The binder covered a surface of a bacterial relaxase made up of short helical stretches, neighboring loops and the C-terminal end of the modelled chain. Lysines and arginines were plentiful there, interspersed with small or nonpolar residues and exposed backbone.

Target sequence: MKTHTTNYKNTFIEVAEDSPVLQSEIPPLKRNRTLANIQYEMIAANPYKYSSDDVMFECFAIKNDISEVERSEARKEFFSKGQACFRSSALGKRYGFGIHHDAEGKVALYPVESTEYERFANDESVAHVKAMRTKRG

Starting binder sequence: QEFDDEEEYLAFLMSQLKQIMPPEKLRKIRETGQAKEILENFMDDDEAAEHLEEFEREMDEYLNQ

Predicted structure:
Amino acid sequence: MKTHTTNYKNTFIEVAEDSPVLQSEIPPLKRNRTLANIQYEMIAANPYKYSSDDVMFECFAIKNDISEVERSEARKEFFSKGQACFRSSALGKRYGFGIHHDAEGKVALYPVESTEYERFANDESVAHVKAMRTKRG
Amino acid sequence: QEFDDEEEYLAFLMSQLKQIMPPEKLRKIRETGQAKEILENFMDDDEAAEHLEEFEREMDEYLNQ
Repeated sequence: MKTHTTNYKNTFIEVAEDSPVLQSEIPPLKRNRTLANIQYEMIAANPYKYSSDDVMFECFAIKNDISEVERSEARKEFFSKGQACFRSSALGKRYGFGIHHDAEGKVALYPVESTEYERFANDESVAHVKAMRTKRG
Repeated sequence: QEFDDEEEYLAFLMSQLKQIMPPEKLRKIRETGQAKEILENFMDDDEAAEHLEEFEREMDEYLNQ
């Protein structure tokens, strides 16, 4: 069986190299909930409660109206194929949030302007990657 | 899965959709203007709008349009 994961452990995802933002922005609410809206709402209120996989599946389930009784089977199918990790999220690409994965893979957000962001960005005991670039420029 | 930029990500998404959807379903999505809604499962609406033409071009190439 092929089971995939989006989880990192003990890893800080920094804002994208090509991100112009110096101040974080709460993803604006629009006519329809965006992926960034769901991700922000889930993580900001619940630091280190959910893994990346939990958040990614929740986004999928909401966007596709997966019912509670269908979720267990839908989750198995969802992770039977490779899925993009939090490096793909607009939170780090556009909205100025660093994303920390703890030793258990649970996630929390840190605004790029915060002292906590700076501490993680300089912490040699965690792995560091950057959010995916939007485009070459 | 790791990608350096959004072009690589879009190519990956197209390859995944080909594996899970019959061409007839993809053609229906393309013909009824639902391609943006598909992209919005994988990126934010502004990002989906930025990549929609390329995504639709890849769908058309696959479907021989």

All structures and outcomes described here were predicted by computation, and none was checked by experiment.

The starting design, a helical minibinder of 65 residues, laid its N-terminal loop and first helix against the target's Ala84, Arg87 and Met132. An acidic stretch leading into its fourth helix faced the target's Lys30, Lys93 and Arg94. In each round, a script introduced mutations into the incumbent, the best design up to that point, and the variant was compared with it.

## Round 1: F12W

The mutation F12W enlarged the binder's Phe12, a first-helix residue that only grazed the target's Gly82. The variant was predicted to bind more strongly and became the incumbent. Trp12 packed against the target's Gly82 and Gln83, probably because the larger indole could reach the backbone that glycine leaves exposed. Elsewhere, the binder's Asp4 gained a salt bridge to the target's Arg87, while its Ile20 lost contact with the target's Lys81.

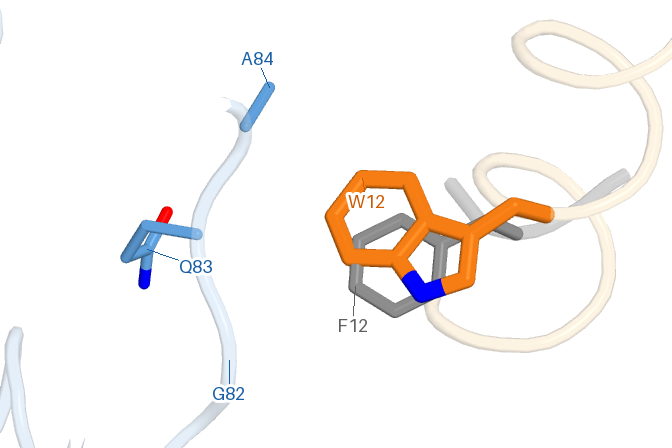
F12W beside the target's Gly82, Gln83 and Ala84, with the old side chain in gray, the new one in orange and target residues in blue. Only one of the repeated predictions is pictured each time, with dashes for its possible hydrogen bonds; only those that persist from model to model count as bonds in the text.

## Round 2: E6M and E7D

E6M and E7D changed adjacent glutamates in the binder's first helix. Glu6 had formed a salt bridge with the target's Lys93 and packed on Met132 and Thr134, while Glu7 had paired with Arg136. Predicted affinity rose, and both mutations were carried forward. Met6 packed on the target's Lys93, Met132 and Thr134 and retained a backbone hydrogen bond to Arg133, whereas Asp7 only brushed Arg136. Nonpolar packing may have outweighed the lost salt bridges, although neither mutation was tested alone.

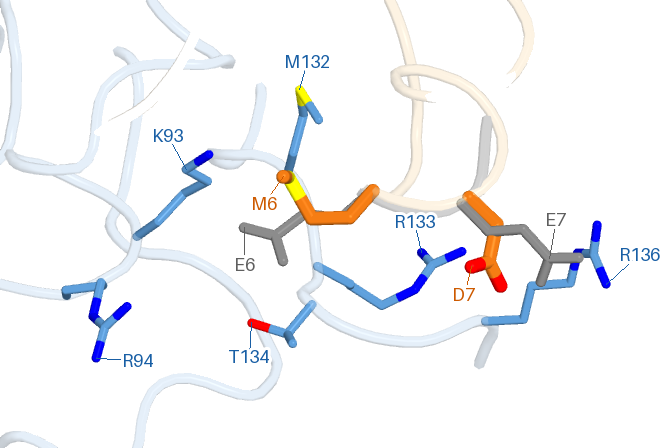
E6M and E7D among the target's Lys93, Arg94, Met132, Arg133, Thr134 and Arg136.

## Round 3: F3Y and I20N

F3Y altered the binder's loop residue Phe3, which packed on the target's Ala84 and Met132, and I20N replaced the first-helix Ile20, by then without a steady contact. The pair improved predicted binding and was retained. Tyr3 stayed on the target's Met132, kept a backbone hydrogen bond with Arg87 and added a hydrogen bond to the backbone of Cys85. Asn20 packed on the target's Lys81. The new hydroxyl plausibly satisfied an exposed backbone group, but credit could not be divided between the mutations.

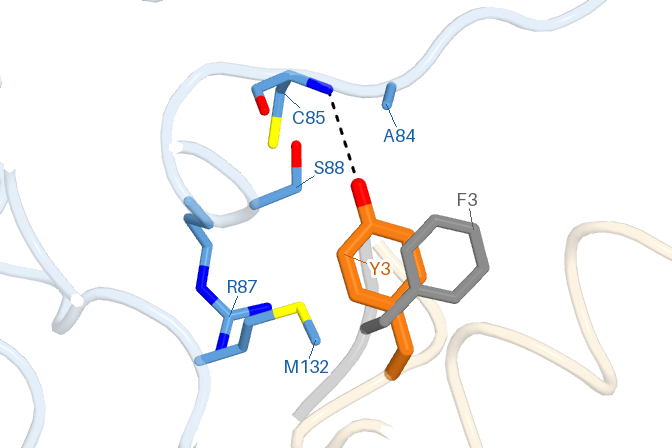
F3Y with the target's Ala84, Cys85, Arg87, Ser88 and Met132.

## Round 4: D5T and N20T

D5T replaced the binder's loop residue Asp5, which packed and formed a salt bridge with the target's Arg133, and N20T replaced Asn20, which lay on Lys81. When the pair was modelled, the complex was destabilized, so the incumbent stood. Thr5 only skimmed the target's C-terminal loop, Thr20 still packed on Lys81, and the binder's Tyr3 lost its hydrogen bond to Cys85. This round alone could not show which mutation was responsible.

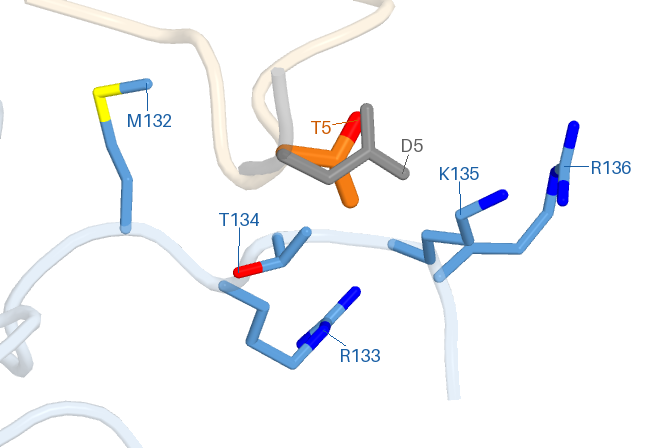
D5T beside the target's loop from Met132 to Arg136.

## Round 5: Y9F

Y9F removed the hydroxyl from the binder's Tyr9, a first-helix residue packed on the target's Ala84, Ser88 and Met132. The mutant's predicted binding was diminished, and it was set aside. Phe9 kept the same partners, but the binder lost hydrogen bonds from Asn41 to the target's Asn64 and from Asp44 to the backbone of Ala36, along with Met6's packing on Thr134. The hydroxyl may therefore have helped to seat the binder as a whole, although it had no identified hydrogen bond to the target.

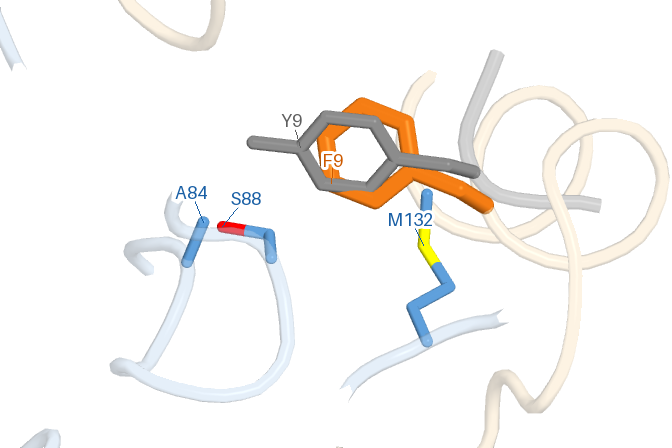
Y9F against the target's Ala84, Ser88 and Met132.

## Round 6: D44H and E47D

D44H changed the binder's loop residue Asp44, which packed on the target's Thr34 and hydrogen-bonded to the backbone of Leu35 and Ala36. E47D shortened the fourth-helix Glu47, which paired with the target's Lys93. The variant was predicted to bind far less strongly and was discarded. No reliable bound arrangement emerged, so new contacts could not be assigned. Aspartate suits the backbone amides exposed at the start of a helix, which histidine would probably satisfy poorly, and Asp47 may also have fallen short of the lysine.

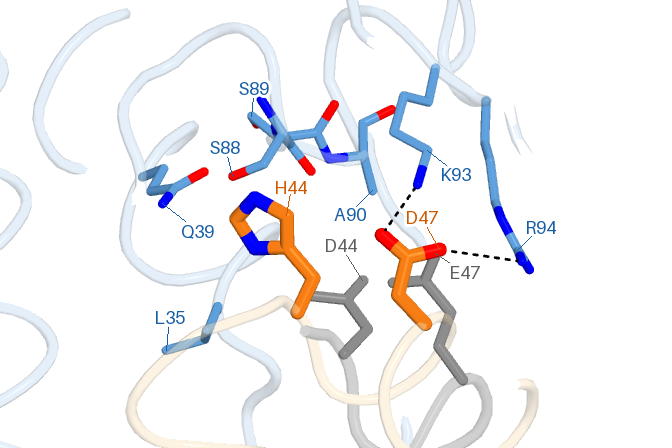
D44H and E47D near the target's Leu35, Ala90, Lys93 and Arg94.

## Round 7: M6T and D44M

M6T replaced the binder's Met6, which packed on the target's Met132 and Thr134, while D44M replaced the aspartate bonded to the backbone of Leu35 and Ala36. Predicted affinity fell steeply, and the incumbent remained. The binder could not be placed with confidence. Methionine lacks the carboxylate that made those hydrogen bonds, and threonine offers less nonpolar surface at position 6, so either mutation could have contributed.

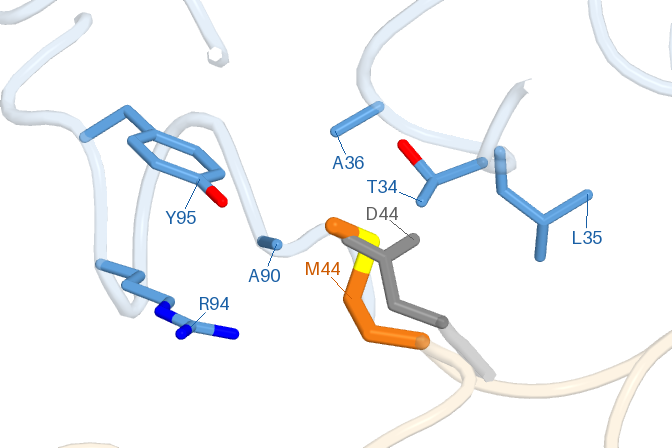
D44M, overlaid on the earlier design's pose, near the target's Thr34, Leu35 and Ala36.

## Round 8: F42K and D46K

F42K and D46K introduced lysines into the binder's third and fourth helices. Phe42 had lightly touched the target's Leu35, Gln83, Ala84 and Ser88, and Asp46 had formed salt bridges with Lys30 and Arg94. The pair severely impaired predicted binding and was not kept. The modelled position of the binder was too uncertain to yield contacts. Positive charge was probably repelled by this basic surface, and losing the phenylalanine may also have disturbed the binder's own packing.

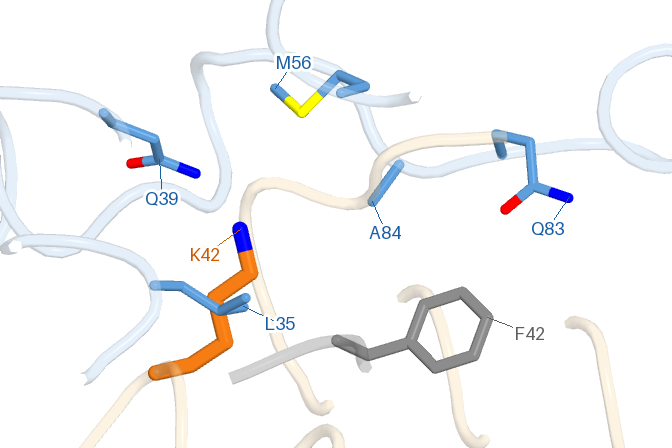
F42K, overlaid on the earlier design's pose, near the target's Leu35, Gln83 and Ala84.

## Round 9: D46I and E47M

D46I and E47M placed nonpolar side chains in the binder's fourth helix, where Asp46 paired with the target's Lys30 and Arg94, and Glu47 with Lys93. In the model, the complex was greatly destabilized, and the incumbent held. Again no dependable pose was found. Since no positive charge had been added, the result suggested that at least one of these carboxylates was valuable in itself.

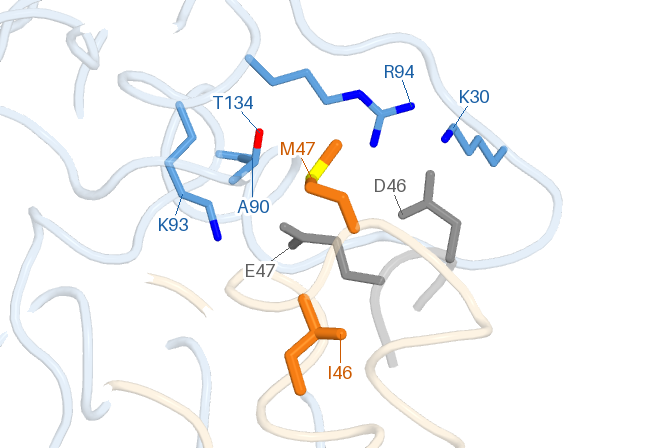
D46I and E47M, overlaid on the earlier design's pose, near the target's Lys30, Lys93 and Arg94.

## Round 10: Y9F and N20V

Y9F was combined with N20V, altering the binder's tyrosine on the target's Ala84, Ser88 and Met132 and its asparagine on Lys81. Predicted binding was greatly diminished, and the mutant was dropped. Phe9 no longer packed on Ser88, and the hydrogen bond from the binder's Asn41 to the target's Asn64 again disappeared. Val20 still lay on Lys81. The loss exceeded that of Y9F alone, hinting that a β-branched residue, generally unfavorable in helices, suited position 20 poorly.

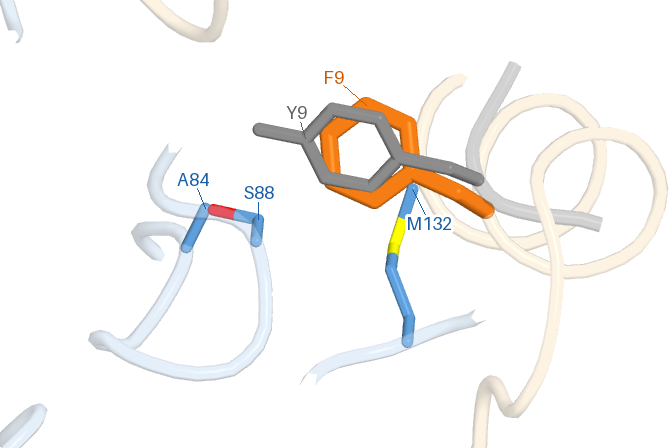
Y9F, in the double mutant, against the target's Ala84, Ser88 and Met132.

## Round 11: H51N

H51N changed the binder's His51, a fourth-helix residue with no persistent target contact. The variant was expected to bind more strongly and became the incumbent. Asn51 made only a glancing contact with the target's Arg136, and the binder's Met6 ceased to pack on Thr134. These contacts did not explain the gain.

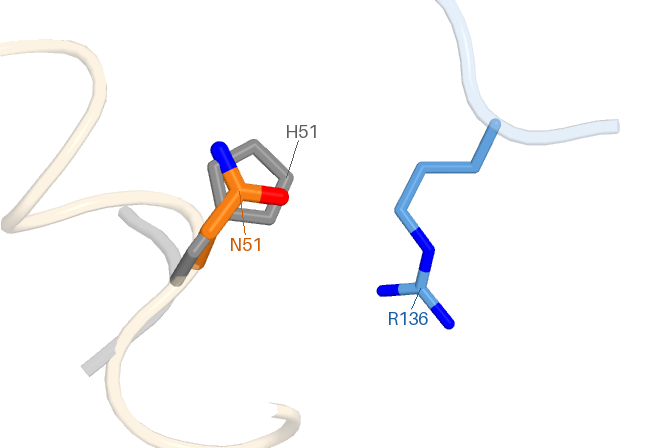
H51N near the target's Arg136.

## Round 12: D5T

D5T was now made alone, removing the binder aspartate that paired with the target's Arg133. Predicted affinity stayed roughly level, and the incumbent was retained. Thr5 merely brushed the target's Met132, Arg133, Lys135 and Gly137. The salt bridge thus appeared dispensable, which pointed toward N20T as the liability in round 4, although the background had since changed at position 51.

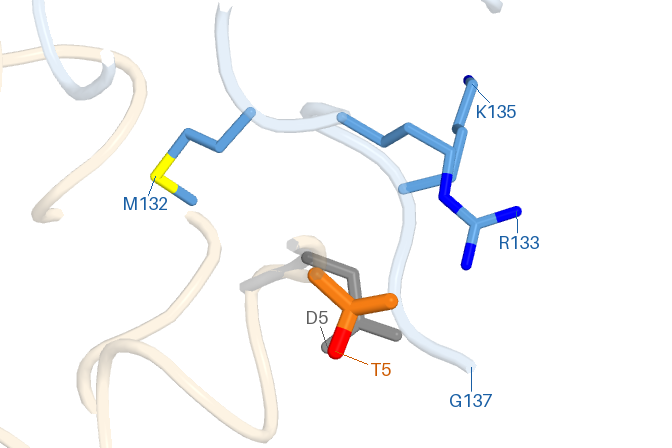
D5T beside the target's Met132, Arg133, Lys135 and Gly137.

## Round 13: N41Q

N41Q lengthened the binder's Asn41, a third-helix residue hydrogen-bonded to the target's Asn64. The mutation scarcely moved predicted binding and was not adopted. Gln41 made the same hydrogen bond, suggesting that the site could accommodate an amide of either length.

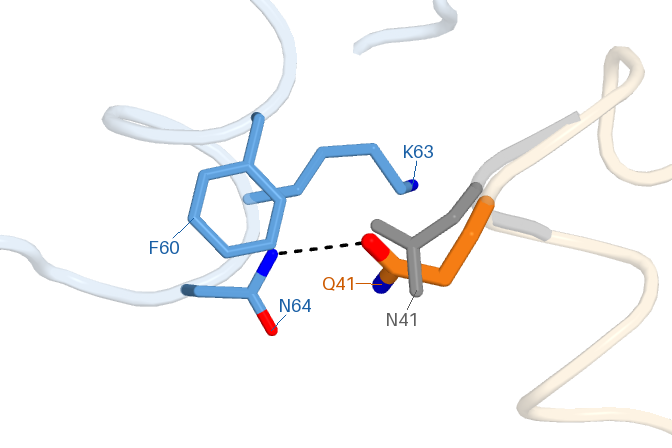
N41Q near the target's Phe60, Lys63 and Asn64.

## Round 14: E54D

E54D shortened the binder's Glu54, which packed against the target's Arg136 from the fourth helix and formed a salt bridge with it. When modelled, the complex was essentially unaffected, and the incumbent stayed. Asp54 kept both interactions, and the binder's Asn51 gained a hydrogen bond to the same arginine. That long, flexible side chain could presumably meet either acid.

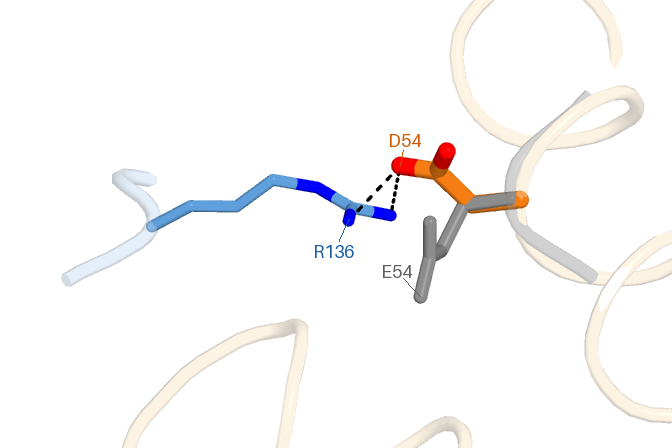
E54D beside the target's Arg136.

## Round 15: Q1P

Q1P replaced the binder's N-terminal Gln1, which was only in slight contact with the target's Arg87. The mutant's predicted binding was preserved, leaving the incumbent in place. Pro1 grazed the target's Gln83 and Arg87, consistent with a terminus that contributed little.

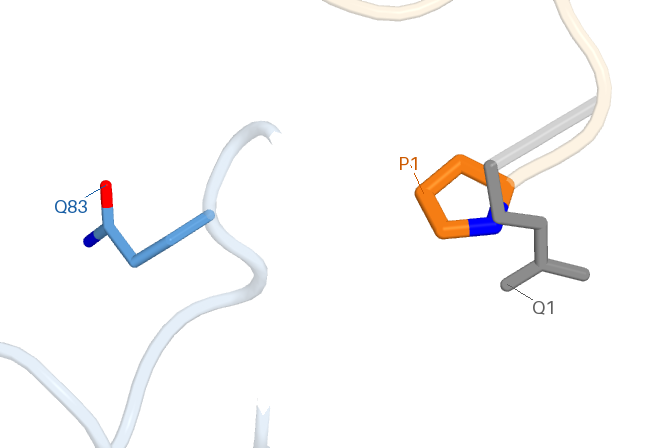
Q1P near the target's Gln83.

## Round 16: N41Q and E54D

N41Q and E54D were combined, changing the binder's partners for the target's Asn64 and Arg136. The variant was predicted to bind about as strongly as the incumbent and did not replace it. Gln41 kept the hydrogen bond and Asp54 the packing and salt bridge, so the two conservative exchanges apparently offered no joint benefit.

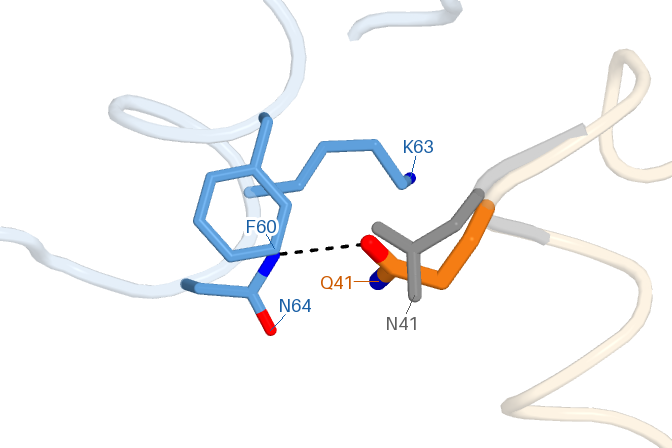
N41Q, in the double mutant, near the target's Phe60, Lys63 and Asn64.

## The final design and the target's preferences

The best design was the incumbent from round 11, carrying F3Y, E6M, E7D, F12W, I20N and H51N. It was predicted to bind far better than the starting design, with a confidently modelled interface.

Final binder sequence: QEYDDMDEYLAWLMSQLKQNMPPEKLRKIRETGQAKEILENFMDDDEAAENLEEFEREMDEYLNQ

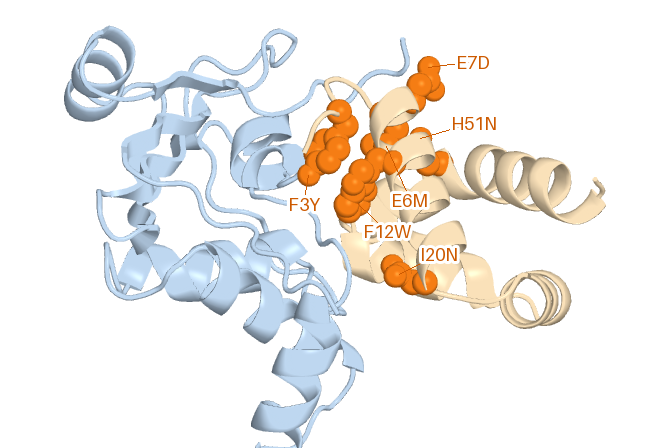
The final complex, with the target in pale blue, the binder in pale orange and side chains that differ from the start as orange spheres.

The predictions favored aromatic and nonpolar binder side chains over the target's Gly82 to Ser88 and Met132. Tryptophan was preferred to phenylalanine at position 12, and tyrosine to phenylalanine at position 9. Tyr3, bonded to the target's Cys85 backbone, and Met6, packed on Met132, completed this patch, although each entered with another mutation. Asparagine was favored over histidine at position 51 and, less certainly, over threonine or valine at position 20.

The predictions also favored keeping the binder's acidic cluster: Asp44 against the target's Leu35 and Ala36 backbone, Asp46 against Lys30 and Arg94, and Glu47 against Lys93. Every variant that altered these residues lost a credible pose, though each carried two mutations, so their individual importance remained unresolved. Positions 1 and 5 tolerated the replacements tried, position 41 accepted either amide, and position 54 either acid. The models chiefly argued against removing the Tyr9 hydroxyl and against introducing positive, nonpolar or differently sized side chains into the acidic cluster.